The target was a bacterial DUF5615 domain-containing protein. The site considered here spanned a helical surface and neighboring strands and loops, with a mix of charged and hydrophobic side chains.

Target sequence: MTVLLDENIPRKLKWRLIERGIEVVTVPEREWAGVKNGELLRRAEDEFDVLLTMDQGIEHQRNIASQALGIVIVVAPNNEYETLLPLVPEMEVALRQVKTGTVVFVVA

The binder was a 114-residue nanobody (VHH), starting from this sequence: QVQLVESGGGLVQVGGSLRLSCVVSGSVFSLANVGWYRQAPGKRREMVADIGPFGSTNYAGSVKGRFTISRDNAKKTSYLQMNNVKPEDTGVYYCRLEGLEDYWGQGTQVTVSS

A model of the two together, with the target as the first chain:
Amino acid sequence: MTVLLDENIPRKLKWRLIERGIEVVTVPEREWAGVKNGELLRRAEDEFDVLLTMDQGIEHQRNIASQALGIVIVVAPNNEYETLLPLVPEMEVALRQVKTGTVVFVVA
Amino acid sequence: QVQLVESGGGLVQVGGSLRLSCVVSGSVFSLANVGWYRQAPGKRREMVADIGPFGSTNYAGSVKGRFTISRDNAKKTSYLQMNNVKPEDTGVYYCRLEGLEDYWGQGTQVTVSS
């Protein structure tokens, strides 16, 4: 399983997921920074199994159910590493369980 | 102590091929990205390619289709296969090991001549 990490999540979190056996690539690593949600989802479904993001607007994108992509949305007070780090175990569970065309929330 | 040693640089003709190697000493190799960056005189260091611990690759647009990055976790080594080289590929090539901490090699010179 390969996860795309949206740019609103700190890159340092990537390494915490990798040490749990989850392959992670970041949006800036693909040079996709600033790409709008519809195009991001189109690009992501070609290469990735899951998108991990804090952008709740992605839930409202058209045709999510027809995408070959699972989506995990993290809801937290902010996007700082120290705030998100305690959520990593729950992120792992969500990432491994999310089905293509569905959205799962991880809430602080 | 983590150390990165690049090798395989040198003079290569336009259109030719060259293979760079980066040998890493240290226990962190298997959990890190390994990347190749290059710097031409008077220019900023730029990403060329990287490869994640599970084999996911990224390439700069200028090298895609010509360069191939690989890694051998058992040997703690990354390779950059450079095919169909162009004058603009000239520069010092650096290996990077990126994880919770960053490590850089000393670099190896690649010069493309016509």

None of these binders was made or assayed, so all structures and binding effects are predictions. Residues are numbered sequentially along each chain, not by an antibody scheme. Substitutions were always in the binder, and each mutant was compared with the parent sequence, meaning the best design up to that point. The starting design could not be placed reliably on the target.

The first mutant combined D50L in CDR2 with G99R in CDR3, and the parent sequence was predicted to remain the better binder. The pair removed an acid and put a long, basic side chain in place of a flexible glycine. Neither design had a dependable pose, so no contacts explained the result.

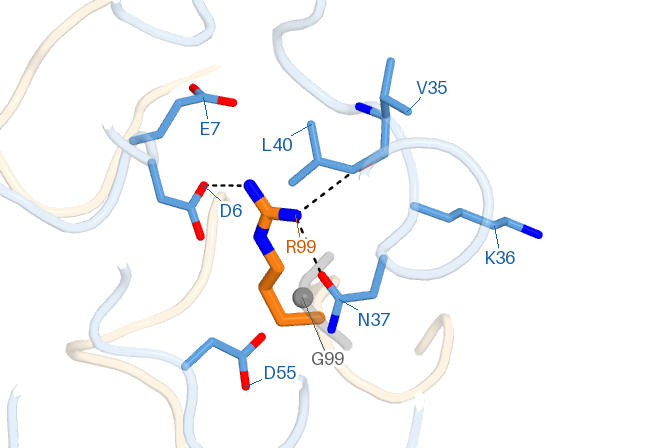
G99R near target D6, E7, K36, N37 and D55, with the parent laid onto the mutant's pose, the old side chain in gray, the new one in orange and target residues in blue. Only one of the repeated predictions is pictured each time, with dashes for its possible hydrogen bonds; the text goes by what most predictions agree on, which may be fewer bonds.

Grafting F54N onto the parent sequence loosened its predicted grip on the target. A small polar amide replaced an aromatic ring in CDR2, but with both poses uncertain, the decline could not be traced to a contact.

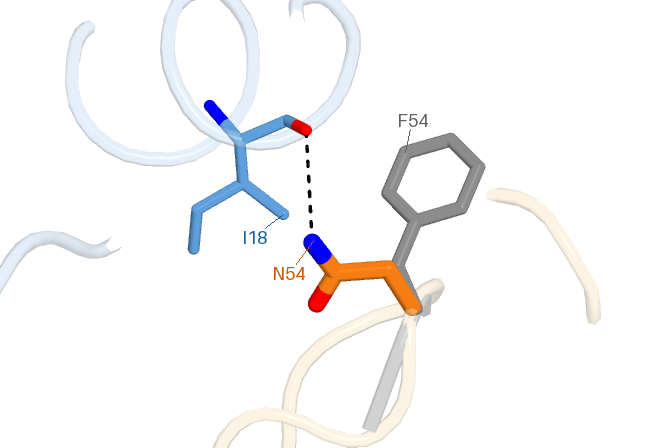
F54N beside target I18, with the parent laid onto the mutant's pose.

When G99A and L100I were introduced into CDR3, predicted binding declined. An added methyl group and a β-branched side chain may have restricted the loop, though there was again no trustworthy interface to inspect.

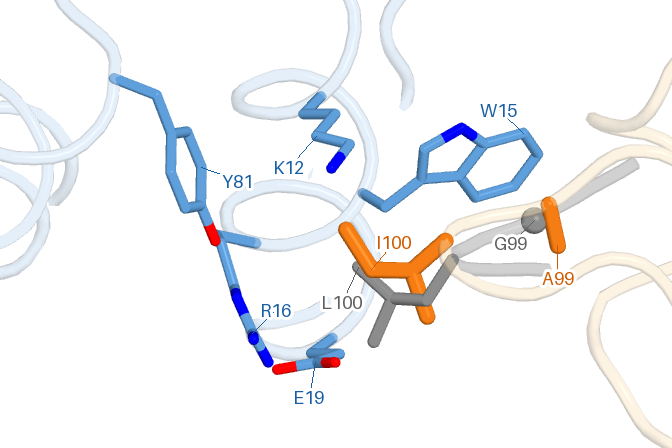
G99A and L100I with target K12, W15, R16, E19 and Y81.

Comparing N58F with the parent sequence gave the predicted binding advantage to the mutant. The binder now had a credible pose, in which the new CDR2 ring rested against target R30 and E31. Both have aliphatic stretches beneath their charged tips, which probably suited phenylalanine better than the short, polar asparagine. N58F was carried forward.

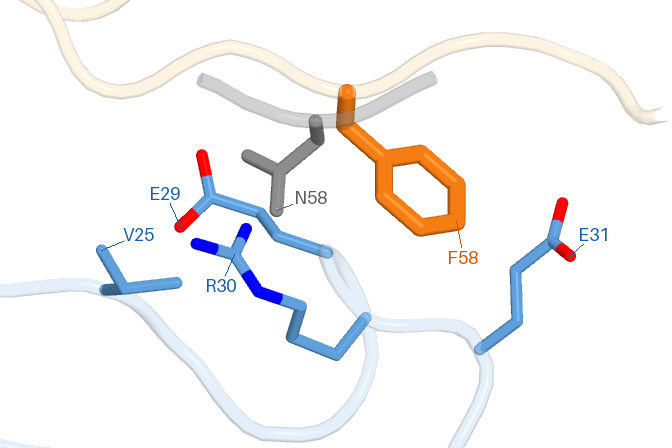
N58F with target V25, E29, R30 and E31.

Under F54N and G99T together, modelled binding was severely impaired. In the parent sequence, binder F54 lay against target I18, G21 and E23, and the backbone of binder G99 hydrogen-bonded to target W15. The mutant had no reliable placement. Losing the ring was a plausible cause, since F54N alone had already fared poorly, but the threonine may have contributed.

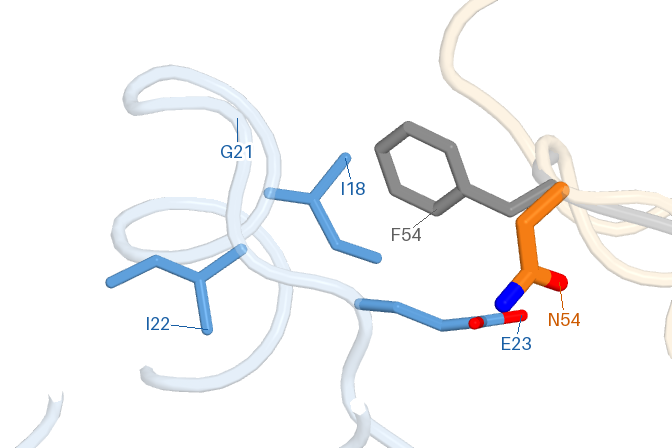
F54N with target I18, G21, I22 and E23, the mutant laid onto the parent's pose.

The mutant carrying F58D and L100F was predicted to be a far worse binder than the parent sequence. Binder F58 had leaned on target R30 and E31, and binder L100 on target W15 and R16, whereas the mutant's pose was uncertain. Aspartate may have been repelled by target E29 and E31, or the bulkier CDR3 residue may have fitted badly; the effects could not be separated.

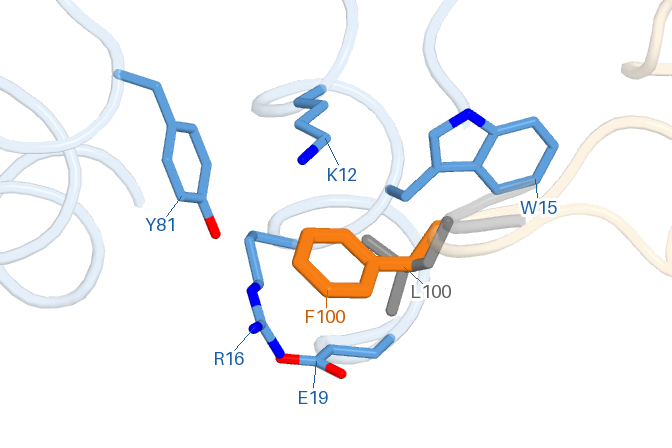
L100F with target K12, W15, R16, E19 and Y81.

With N33S and F54L applied, the parent sequence was expected to stay much the better binder. Its CDR1 residue N33 had touched target W15 and hydrogen-bonded to target E29, while its F54 covered the patch around target G21. No convincing pose remained. Serine may have been too short for the hydrogen bond, and leucine a poor stand-in for a flat ring.

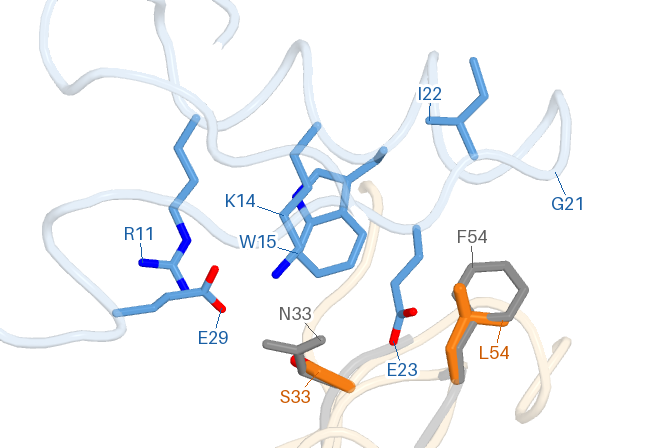
N33S and F54L with target K14, W15, G21, E23 and E29, the mutant laid onto the parent's pose.

Adding L31V and N33L to CDR1 greatly weakened the computed hold on the target. Binder L31 had only grazed target W15 and I18, so a shorter valine probably had little to offer there. Leucine at binder position 33 could not supply asparagine's side-chain hydrogen bond to target E29. The mutant could not be positioned with confidence, and neither substitution could be singled out.

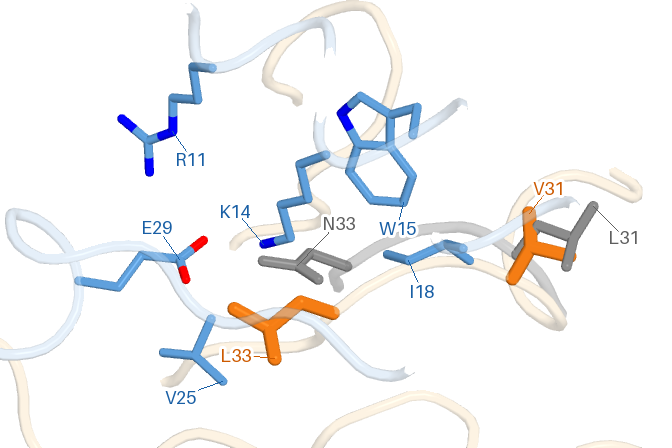
L31V and N33L with target R11, K14, W15, I18, V25 and E29.

When S56K was introduced into CDR2, predicted binding fell. The serine had hydrogen-bonded to target R30, and the lysine mutant lacked a well-defined pose. A long, positive side chain was presumably a poor partner for that arginine.

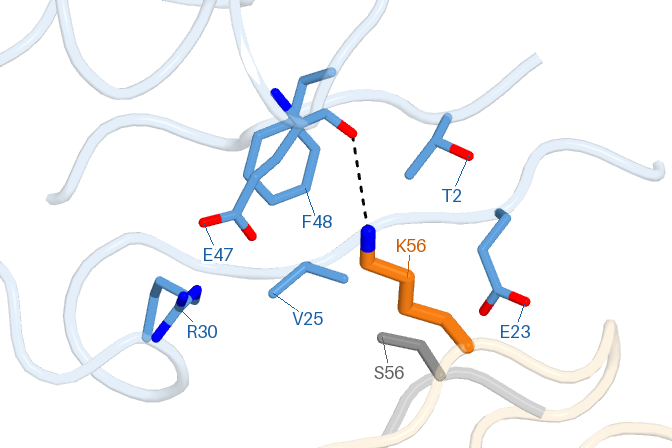
S56K with target T2, E23, V25, R30, E47 and F48.

Between F54Y and the parent sequence, the advantage in predicted binding went to the mutant. Tyrosine kept the ring's contacts with target I18, G21 and E23, reached target I22, and hydrogen-bonded to the backbone of target I18. The backbones of binder Y54, G55 and S56 all gained hydrogen bonds to target E23, and binder L31 now met target E19. The added hydroxyl seemed to anchor the ring and help seat the whole CDR2 turn. F54Y was kept.

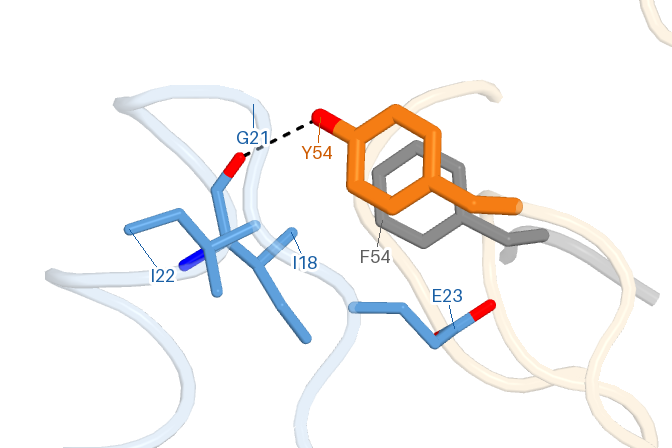
F54Y with target I18, G21, I22 and E23.

Computed binding under S56R was heavily impaired. Arginine formed a salt bridge with target E47, but gave up serine's hydrogen bond to target R30 and its packing and backbone hydrogen bond with target E23. Binder Y54 also lost touch with target I22, and binder G55 lost its bond to target E23. Reaching the acid apparently disturbed the turn, costing more than the salt bridge returned.

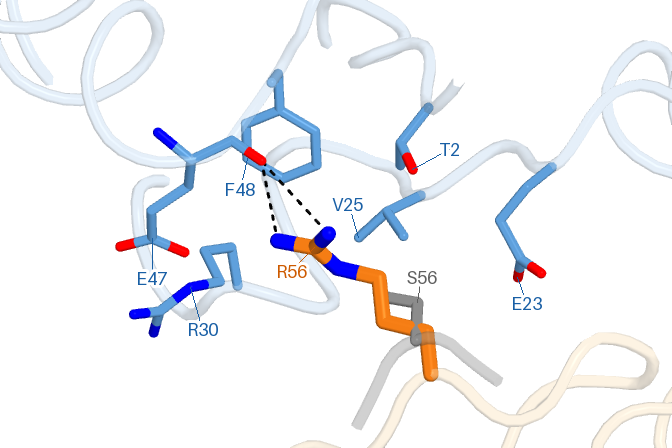
S56R with target T2, E23, V25, R30, E47 and F48.

The E98D mutant was modelled as a much poorer binder than the parent sequence. In CDR3, E98 had formed a salt bridge with target R11 and lain against target W15, despite the like charge of target E29 nearby. Aspartate left the pose unresolved. It carries the same charge on a chain one methylene shorter, which suggested that reach mattered here.

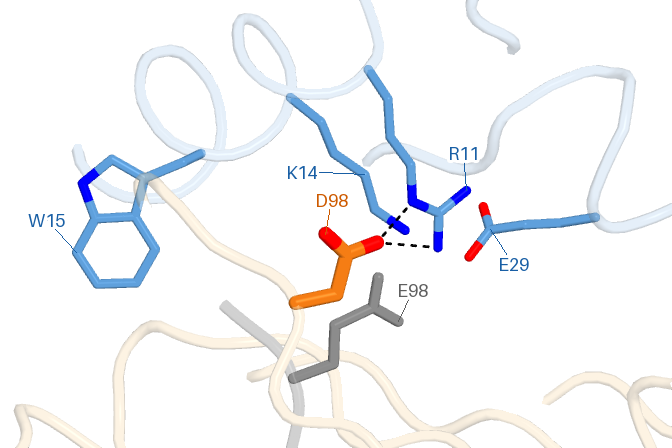
E98D with target R11, K14, W15 and E29.

With L31F and G99Y in place, the mutant was predicted to outperform the parent sequence as a binder. Binder F31 contacted target I18 and E19, as leucine had. Binder Y99 traded glycine's backbone hydrogen bond to target W15 for packing against that tryptophan and a hydrogen bond to target E19. Elsewhere, binder P53 met target E23, binder D50 no longer sat close to the like-charged target E29, and binder N33 lost its contacts with target W15 and E29. Broader aromatic coverage of the helix probably helped, though neither substitution was tried alone. Both were carried forward.

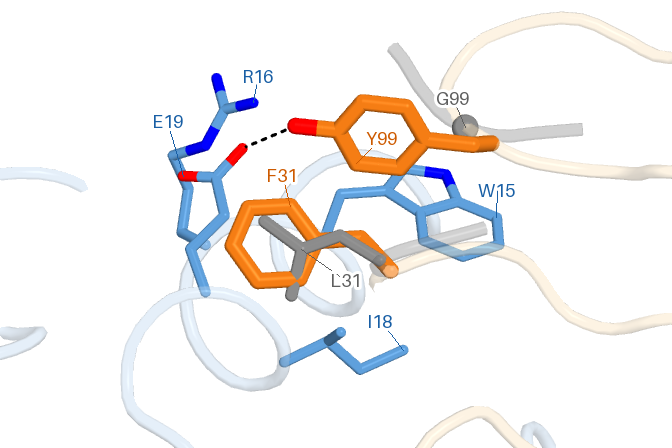
L31F and G99Y with target W15, R16, I18 and E19.

Grafting Y54L onto the parent sequence sharply loosened its predicted grip. Tyrosine had spanned target I18, G21, I22 and E23, with hydrogen bonds at both ends, while the leucine mutant found no dependable pose. Hydrophobicity alone seemed insufficient without the ring and its hydroxyl.

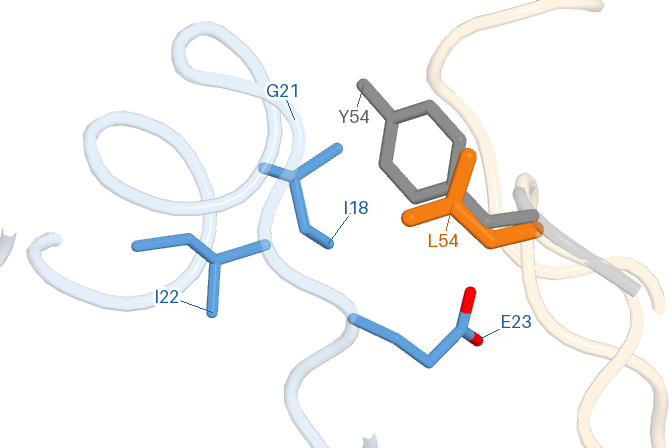
Y54L with target I18, G21, I22 and E23.

When G55N and S56F were introduced together, predicted binding improved. Both positions kept their backbone hydrogen bonds to target E23. Where serine had packed only against that glutamate, phenylalanine also reached target T2, V25 and F48, and binder F58 gained contact with target E29. This partly hydrophobic patch appeared to suit a neutral ring better than lysine or arginine, although a contribution from G55N could not be excluded. Both substitutions were kept.

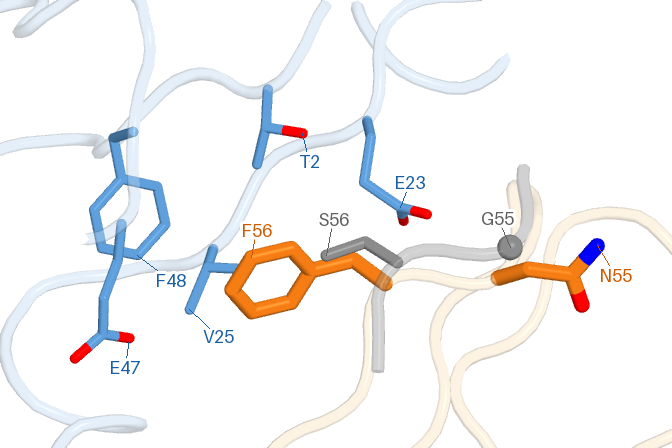
G55N and S56F with target T2, E23, V25, E47 and F48.

Setting Y54F against the parent sequence gave the parent a large advantage in predicted binding. The ring still lay on target G21, I22 and E23, but the residue lost its packing on target I18 and its hydrogen bonds to target I18 and E23. Binder P53 and N55 also lost their contacts with target E23, and a restored hydrogen bond from binder N33 to target E29 did not compensate. Since only the hydroxyl had been removed, this supported its role in anchoring CDR2.

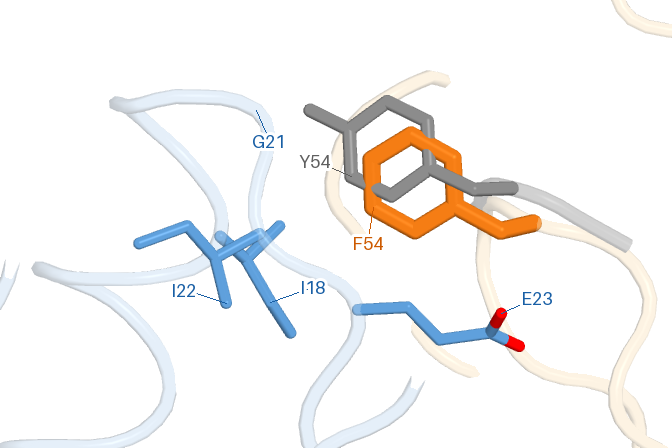
Y54F with target I18, G21, I22 and E23.

The best design overall carried L31F, F54Y, G55N, S56F, N58F and G99Y. It had a confidently modelled interface and was predicted to bind far better than the starting design.

Final sequence: QVQLVESGGGLVQVGGSLRLSCVVSGSVFSFANVGWYRQAPGKRREMVADIGPYNFTFYAGSVKGRFTISRDNAKKTSYLQMNNVKPEDTGVYYCRLEYLEDYWGQGTQVTVSS

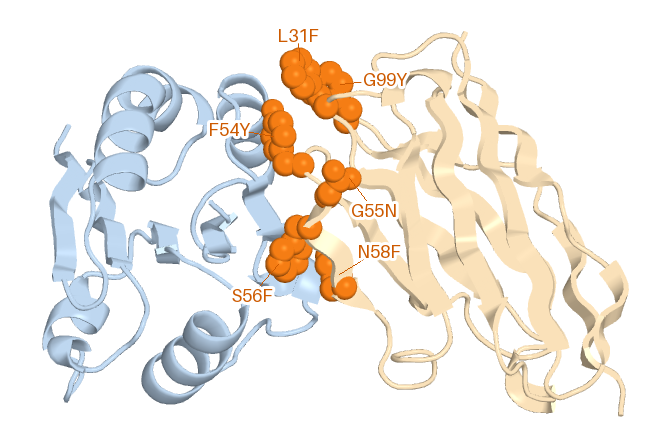
The final complex, with the target in pale blue, the binder in pale orange and side chains that differ from the start as orange spheres.

Overall, the predictions favored an aromatic CDR2 whose backbone hydrogen-bonded to target E23. Binder position 54 needed tyrosine, with a ring to cover the loop at target G21 and I22 and a hydroxyl able to reach the backbone of target I18. Phenylalanine was favored at binder position 58, ending up against target V25, E29 and R30, and, alongside N55, at position 56 over target T2, V25 and F48. Along the target helix bearing W15, I18 and E19, the preferred binder offered F31 and Y99 as a pair, retained N33 and L100, and kept the full length of E98 to reach target R11. The predictions argued against losing the ring or hydroxyl at binder position 54, placing a long positive side chain at 56, or shortening the acid at 98. They also disfavored replacing binder N33 or putting an acid at 58, although those changes were seen only in double mutants.